User: The target is a DUF6916 family protein from Gammaproteobacteria, or possibly one domain of it.

Target sequence: MAELPTHAAFESQLNNTFEVQYDPEKPPEILTLKHISEISSIGGGFAGYGMTFVAPLAEGYLMQKQWPMKNDTLGEFSLFLVPGGPKEDSFEYNATLTFKQS

Starting nanobody, numbered sequentially along the chain: QVQLQESGGGLVQAGGSLRLSCAASEHISGAYFVGWFRQAPGKEREFVAAINVITGITYYADSVKGRFTISRDNAKRTQYLQMSSLKPEDTAVYYCAADAPPPDDDTGIMKLYWGQGTQVTVSS

Co-folded model of the target and the binder:
Amino acid sequence: MAELPTHAAFESQLNNTFEVQYDPEKPPEILTLKHISEISSIGGGFAGYGMTFVAPLAEGYLMQKQWPMKNDTLGEFSLFLVPGGPKEDSFEYNATLTFKQS
Amino acid sequence: QVQLQESGGGLVQAGGSLRLSCAASEHISGAYFVGWFRQAPGKEREFVAAINVITGITYYADSVKGRFTISRDNAKRTQYLQMSSLKPEDTAVYYCAADAPPPDDDTGIMKLYWGQGTQVTVSS
């Protein structure tokens, strides 16, 4: 039922954290928003933008899936996260949002 | 329990080449990324290269891009790291990594499994 935050709302949370509760009996995975692209037109009356989240490199990572997420400012919503792979000391996730313009 | 076995490490002169191999002891159901990390003395383990076993897309750390090539033989469950134009800065223990969902775990978390490591030493 949750409506997605706007591009501006996500942009306001650059470098802030988002929680993914994958197991109710374990601490949540903590993701930090590190990049958000500008909105661009993708044709057919649609626009979109991308985001990159990072987590500390650990013994595990979130598989490609629509994940419920929580941010202290933006509340609860869901994003489709694609694991982008490990980097030096972190693990990247990408999200692409597409929406109809008016 | 899955065991990863690295091979191909050793001593090589700067500018030289080595090929690392890593094989899994048994089938890893649901593998998505496999790859290589390294750890130099006094440093934290760092990412080197990975390959998505579904799409074949490869990923590299900036420090090795253009010099190292990762590949995978899915039928043999083996990944390879071809290292060229080696530098003394590449000296490290190289660890093979693979992933899979834990058995009996529906949470959607993927777990990384590590090999014991193989030493690569690049002399000047």
């Amino acid at each position: 039922m949750a409506e997605l935050p706007t591009h501006a709302a996500f942009e306001s949370q650059l470098n802030n954290t988002f929680e993914v509760q994958y197991d109710p009996e374990k601490p949540p995975e903590i993701l930090t928003l590190k990049h958000i692209s500008e909105i661009s037109s993708i044709g057919g009356g649609f626009a979109g933008y991308g985001m990159t989240f990072v987590a500390p490199l650990a013994e595990g990572y979130l598989m490609q899936k629509q994940w419920p997420m929580k941010n202290d400012t933006l509340g609860e919503f869901s994003l489709f996260l694609v694991p982008g792979g490990p980097k030096e000391d972190s693990f990247e996730y990408n999200a692409t949002l597409t929406f109809k313009q008016s | 329990q899955v065991q990863l076995q690295e091979s191909g490490g050793g001593l090589v002169q700067a500018g030289g080449s080595l090929r690392l191999s890593c094989a899994a002891s048994e089938h890893i159901s649901g593998a998505y990324f496999v790859g290589w990390f390294r750890q130099a003395p006094g440093k934290e383990r760092e990412f080197v290269a990975a390959i998505n076993v579904i799409t074949g897309i490869t990923y590299y750390a900036d420090s090795v891009k253009g010099r190292f090539t990762i590949s995978r033989d899915n039928a043999k469950r083996t990944q390879y790291l071809q290292m060229s134009s080696l530098k003394p800065e590449d000296t490290a223990v190289y660890y093979c990594a693979a992933d899979a969902p834990p058995p009996d775990d529906d949470t959607g978390i993927m777990k990384l499994y590590w090999g014991q490591g193989t030493q690569v030493t690049v002399s000047s």

Advisor: All structures and outcomes here are model predictions that have not been checked by experiment.

User: What happens with Y59N in the binder's CDR2, plus T107I, I109L and L112E in CDR3?

Advisor: The prediction is essentially unchanged, so the starting design stays. Neither it nor the mutant has a reliably placed binding mode, which leaves no contacts to compare.

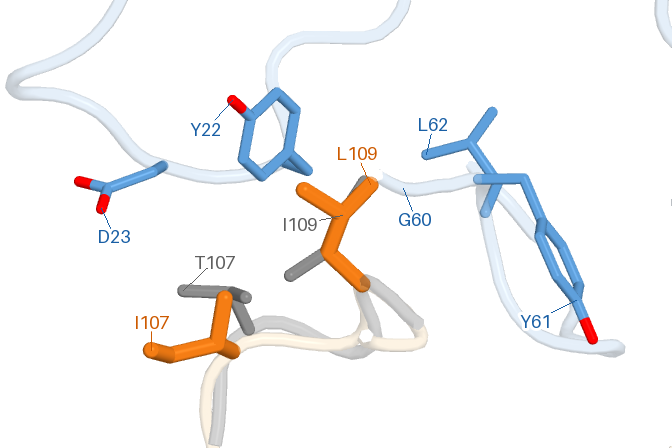
I109L and T107I near the target's Tyr22, Asp23 and Tyr61, with old side chains gray, new ones orange and target residues blue. Dashes in these pictures mark polar contacts in a single prediction; some don't hold up in repeat predictions, and the text doesn't count them.

User: And Y59D alone?

Advisor: It comes out about level with the start and is not kept. The binder's Asp59 forms a salt bridge with the target's Lys87, but pairing these charges brings no evident gain.

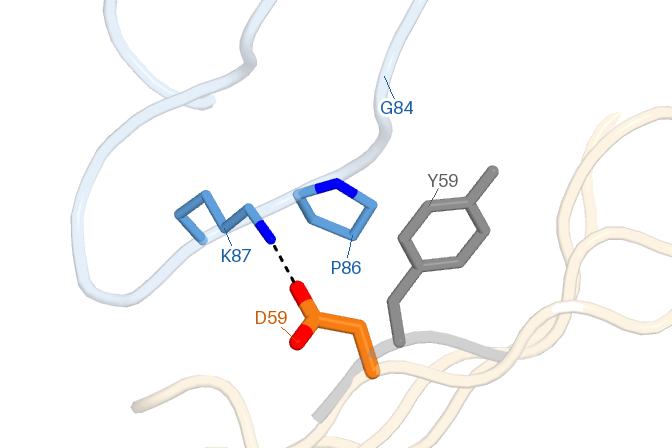
Y59D with the target's Gly84, Pro86 and Lys87.

User: What about F33K, in CDR1?

Advisor: This mutant is less likely to bind than the start, by the model. An aromatic ring gives way to a flexible, charged chain, but without a dependable pose, contacts cannot explain the decline.

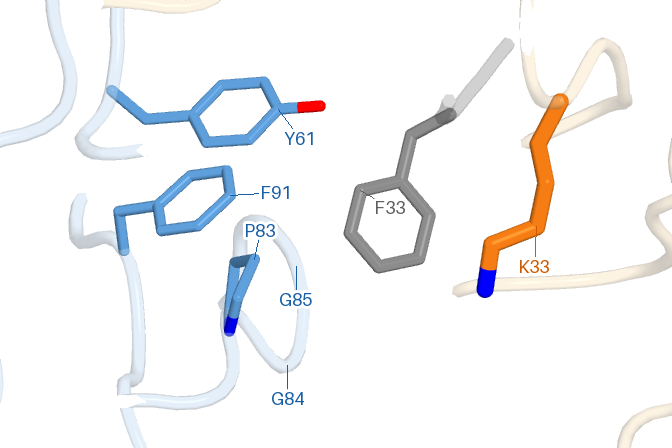
F33K with the target's Tyr61, Pro83 and Phe91.

User: How does K111F in CDR3 fare?

Advisor: The calculation disfavors it. The binder trades a positive charge for a ring, and its placement remains uncertain.

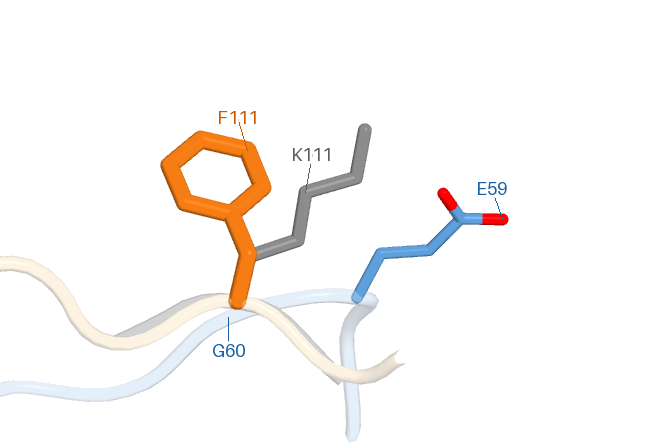
K111F with the target's Glu59 and Gly60.

User: What do D99H and M110F do together in CDR3?

Advisor: They are predicted to diminish binding. Both bring in rings, but no clear pose emerges to show which replacement is responsible.

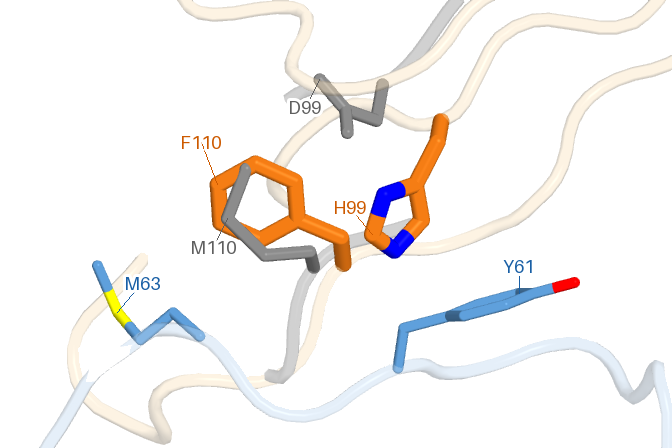
M110F and D99H with the target's Tyr61 and Met63.

User: And Y59F with D99E?

Advisor: The pair falls behind the start in the prediction. Removing a hydroxyl and lengthening an acid are modest changes, and the unresolved interface offers no explanation.

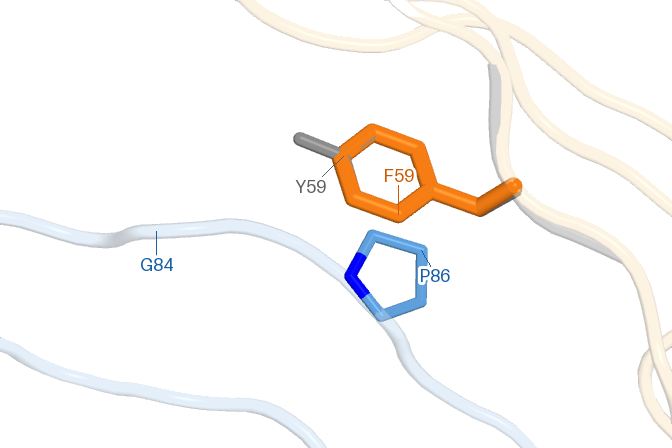
Y59F with the target's Gly84 and Pro86, the old binder laid onto the new pose.

User: What does I109E do?

Advisor: This mutant is expected to be a weaker binder, so the start remains the best design so far. An acid replaces a hydrophobic CDR3 side chain, again without a trustworthy pose.

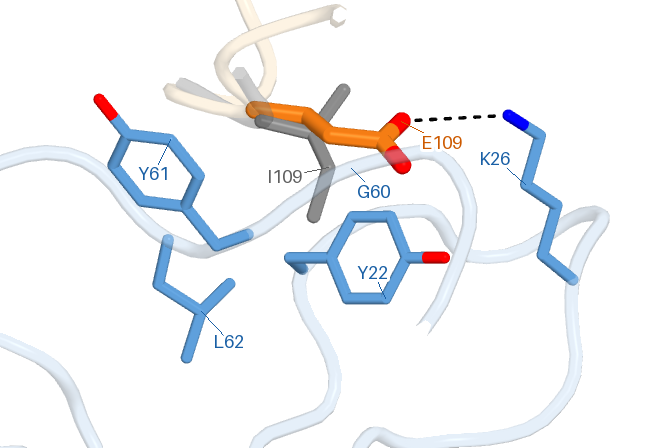
I109E with the target's Tyr22, Lys26 and Tyr61.

User: What about Y59M with I109Y?

Advisor: This mutant is far more likely to bind, by the model, and becomes the best design so far. It has a defined pose, with the binder's Met59 against the target's Gly85. The binder's Tyr109 rests on the target's Tyr22, Gly60 and Tyr61 and hydrogen bonds to the Gly60 backbone.

Glycine leaves a strand's surface exposed, which may suit both a flexible methionine and a flat tyrosine. The gain belongs to the pair, since neither is tested alone.

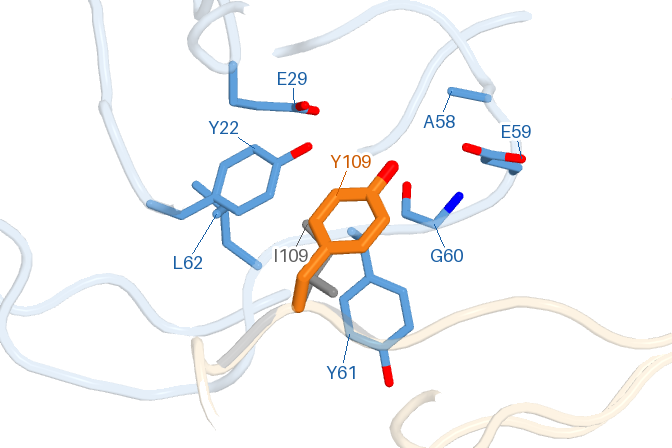
I109Y with the target's Tyr22, Gly60 and Tyr61.

User: Building on that, what does G108Y do in CDR3?

Advisor: It is disfavored by the calculation and is not kept. Like the glycine, the binder's Tyr108 makes a backbone hydrogen bond with the target's Met63. It adds packing against the target's Met63, Lys65 and Trp67, while the neighboring Tyr109 reaches the target's Leu62. These extra contacts do not explain the setback.

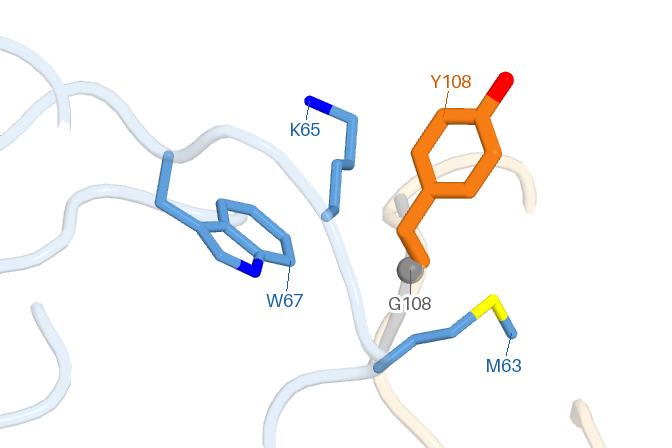
G108Y with the target's Met63, Lys65 and Trp67.

User: What about Y32L, F33V, G108D and M110F together?

Advisor: The mutant comes out far behind in the prediction, and the pose becomes uncertain. In the best design so far, the binder's Tyr32 contacts the target's Gln64 and Pro83, and Phe33 covers the target's Tyr61, Pro83, Gly84, Gly85 and Phe91. The binder's Gly108 and Met110 pair backbone to backbone with the target's Met63 and Tyr61. Both CDR1 and CDR3 anchors are altered, so no single replacement can be blamed.

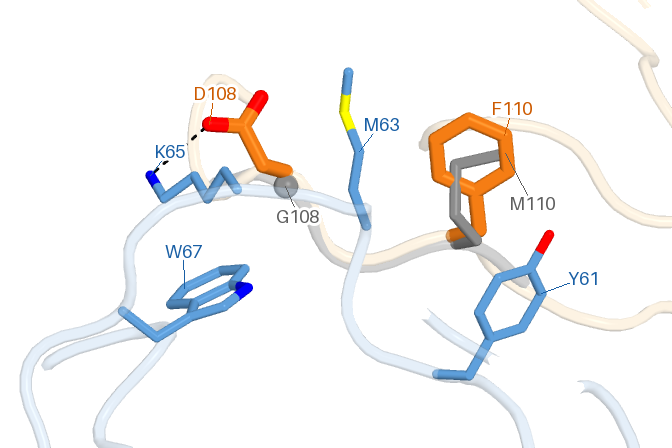
G108D and M110F with the target's Tyr61, Met63 and Trp67.

User: And Y32E with K111H?

Advisor: Together they are predicted to diminish binding. The binder's Tyr32 hydrogen bonds to the target's Gln64 and leans on Pro83, whereas Glu32 only grazes Tyr61 and Pro83. Lysine and histidine at binder position 111 both just brush the target's Glu59 and Gly60, so position 32 seems the likelier cause.

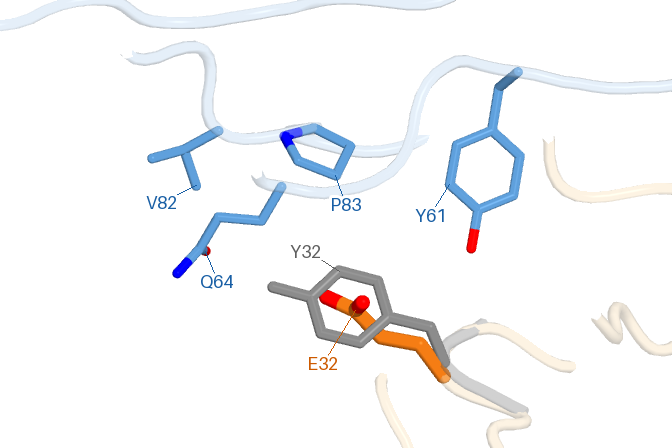
Y32E with the target's Tyr61, Gln64 and Pro83.

User: How do T55G in CDR2 and Y109I fare?

Advisor: A weaker binder is expected. Binder position 55 has no lasting target contact either way. Ile109 still meets the target's Tyr22 and Tyr61 but loses the packing and hydrogen bond at Gly60. Lacking tyrosine's reach and hydroxyl may be the cost, although glycine could also loosen CDR2.

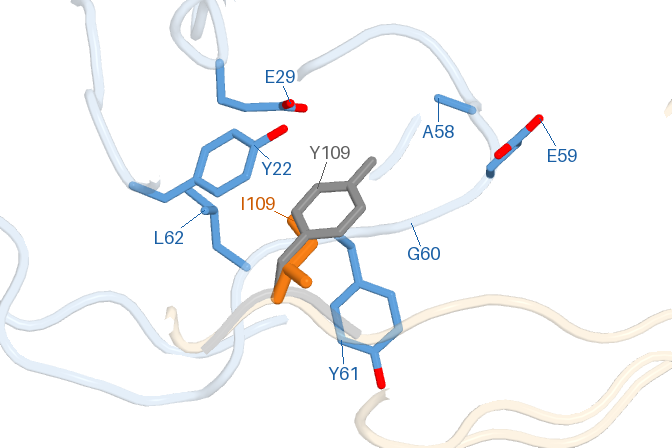
Y109I with the target's Tyr22, Gly60 and Tyr61.

User: What does F33E do alone?

Advisor: The calculation strongly disfavors it. The binder's Glu33 holds none of the ring's contacts with the target's Tyr61, Pro83, Gly84, Gly85 and Phe91. The pose shifts, with the binder's Phe47 leaving the target's Pro86 and Glu88, and Ala50 also leaving Pro86. The binder's Leu112 gains contact with the target's Tyr61. A carboxylate probably suits this largely nonpolar patch poorly, and the ring appears to seat the whole nanobody.

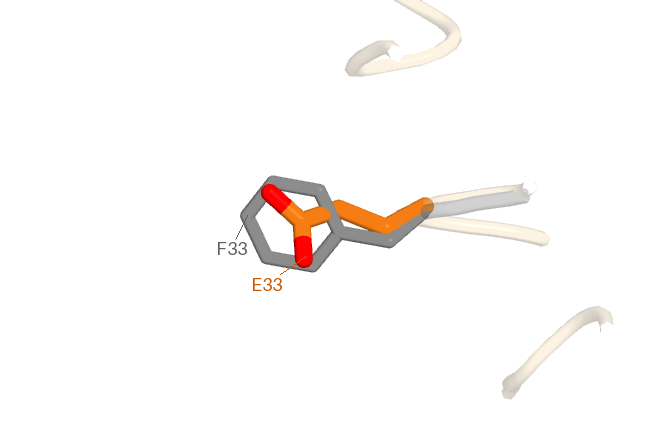
F33E, with the old binder laid onto the new pose and no target residue close enough to draw.

User: And Y32A with Y109R?

Advisor: The model makes this mutant much less likely to bind. The binder's Ala32 loses the target's Gln64 and Pro83 and only skims Tyr61. Arg109 keeps the target's Tyr22 and Gly60 and forms a salt bridge with Glu29, but gives up Tyr61 and the backbone hydrogen bond. The new charge pair seems unable to offset losing both tyrosines.

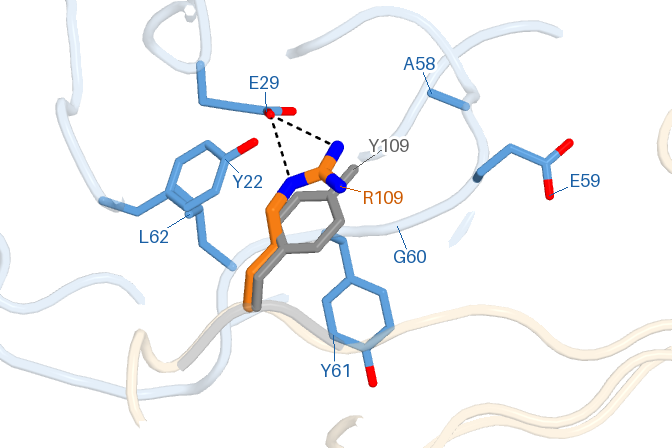
Y109R with the target's Tyr22, Glu29 and Gly60.

User: What about Y109I with K111Y?

Advisor: This one trails the best design so far in the prediction. The binder's Ile109 lies against the target's Tyr22 and Leu62, without the former contacts to Gly60 and Tyr61. Tyr111 only lightly touches the target's Lys26, Glu59 and Gly60, so a ring there apparently cannot substitute for one at 109.

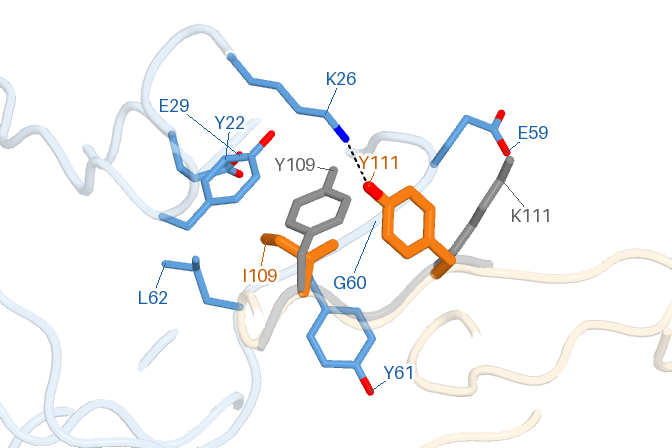
Y109I and K111Y with the target's Tyr22, Lys26, Gly60 and Leu62.

User: And Y32N with Y109H?

Advisor: These are predicted to diminish binding. The binder's Asn32 hydrogen bonds to the target's Tyr61 instead of Gln64 and loses Pro83. His109 retains packing on the target's Tyr22, Gly60 and Tyr61, but hydrogen bonds to Glu29 instead of the Gly60 backbone. That backbone bond may matter, though the effect of Asn32 cannot be separated out.

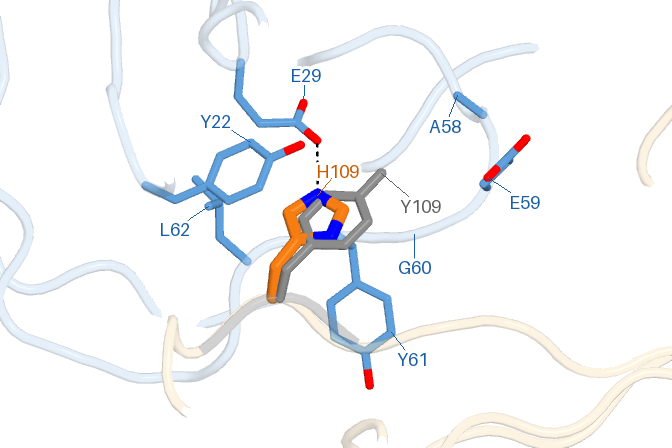
Y109H with the target's Tyr22, Glu29, Gly60 and Tyr61.

User: What does L112F do in CDR3?

Advisor: It is expected to make a stronger binder, and this mutant becomes the best design so far. The binder's Phe112 keeps leucine's packing and backbone hydrogen bond with the target's Glu59, and extends to Gly60, Tyr61 and Phe91. The broader ring probably fills this aromatic corner better while preserving the backbone pairing.

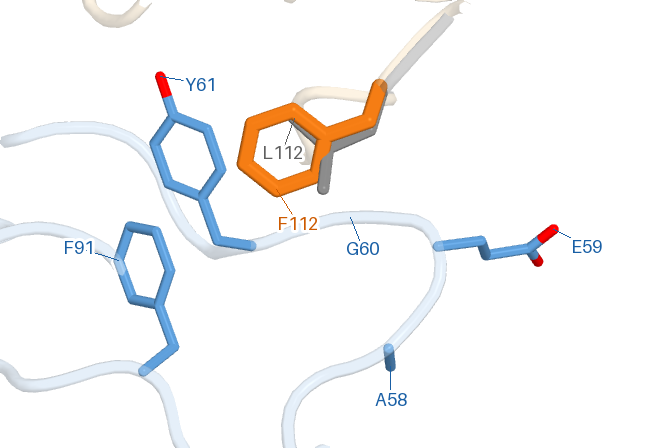
L112F with the target's Glu59, Gly60, Tyr61 and Phe91.

User: What about adding A31I, Y32Q, G108Y and M110V?

Advisor: The set comes out ahead in the prediction and is carried forward. The binder's Tyr108 adds packing on the target's Met63, Lys65 and Trp67, keeping its backbone bond, and Tyr109 gains the target's Leu62. Val110 preserves methionine's backbone bond to the target's Tyr61 and its packing on Tyr61 and Met63. Position 31 stays out of steady contact, and Gln32 only grazes the target's Tyr61 and Pro83, where tyrosine sat against Pro83.

There are apparent costs too. The binder's Thr107 and Phe112 lose the target's Tyr22 and Phe91, respectively, and its Lys111 nears the target's like-charged Lys26. Valine favors strand conformations and might help accommodate Tyr108, which was disfavored alone earlier, but no replacement can be credited individually.

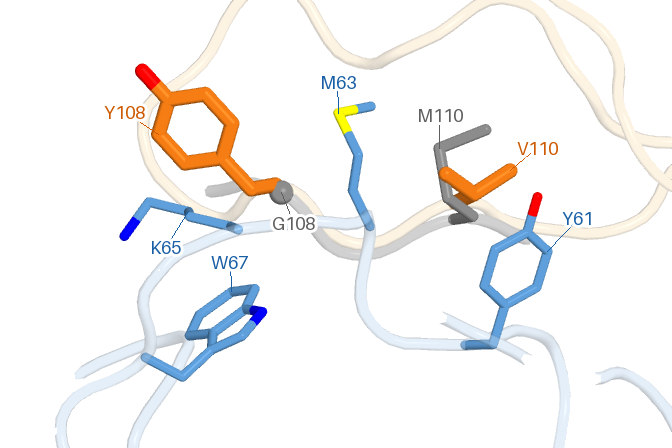
G108Y and M110V with the target's Tyr61, Met63, Lys65 and Trp67.

User: And M59Y, D99L, Y109I and V110M together?

Advisor: This mutant is expected to be a far weaker binder and is not kept. With no reliable pose, the contacts of the binder's Met59, Tyr109 and Val110 are no longer assured. Leu99 also cannot make the side-chain hydrogen bond that Asp99 can offer the target's Tyr61. The mutant undoes the pair that first gave a defined pose, which may explain much of the loss.

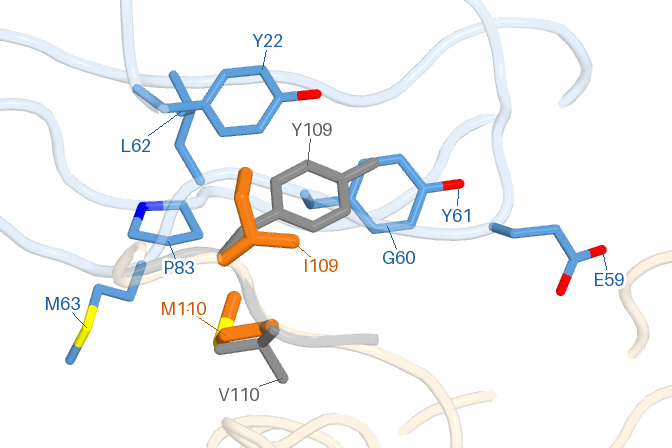
Y109I and V110M with the target's Tyr22, Gly60, Tyr61 and Met63.

User: Which design is best overall?

Advisor: The one carrying A31I, Y32Q, Y59M, G108Y, Y109Y's tyrosine from I109Y, M110V and L112F. It is far more likely to bind than the start, by the model, although its interface is predicted with only moderate confidence.

Final sequence: QVQLQESGGGLVQAGGSLRLSCAASEHISGIQFVGWFRQAPGKEREFVAAINVITGITMYADSVKGRFTISRDNAKRTQYLQMSSLKPEDTAVYYCAADAPPPDDDTYYVKFYWGQGTQVTVSS

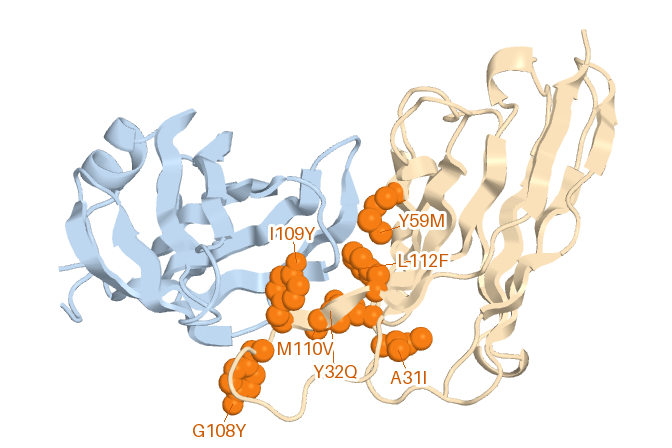
The whole final complex, with the target pale blue, the binder pale orange and side chains that differ from the start as orange spheres.

User: What does this target want from a binder?

Advisor: The predictions favor a CDR3 that runs alongside the target's Glu59 to Met63, making backbone hydrogen bonds from binder positions 108, 110 and 112. They favor tyrosine at 109 for packing and bonding to the target's Gly60, and phenylalanine at 112 against the target's Tyr61. Tyr108, reaching the target's Lys65 and Trp67, is favored only alongside other replacements, including the compact, hydrophobic Val110.

They also favor covering the target's Pro83 to Glu88 with the binder's nonpolar Phe33, Phe47, Ala50 and Met59, and retaining its Asp99 against the target's Tyr61. Binder position 32 can do without tyrosine in at least one combination.

The calculations argue against a charge at binder position 33, and every mutant that gives up Tyr109 or Asp99 falls behind, though always with other changes present. Rings at 111 show no predicted benefit, and neither do salt bridges to the target's Lys87 or Glu29.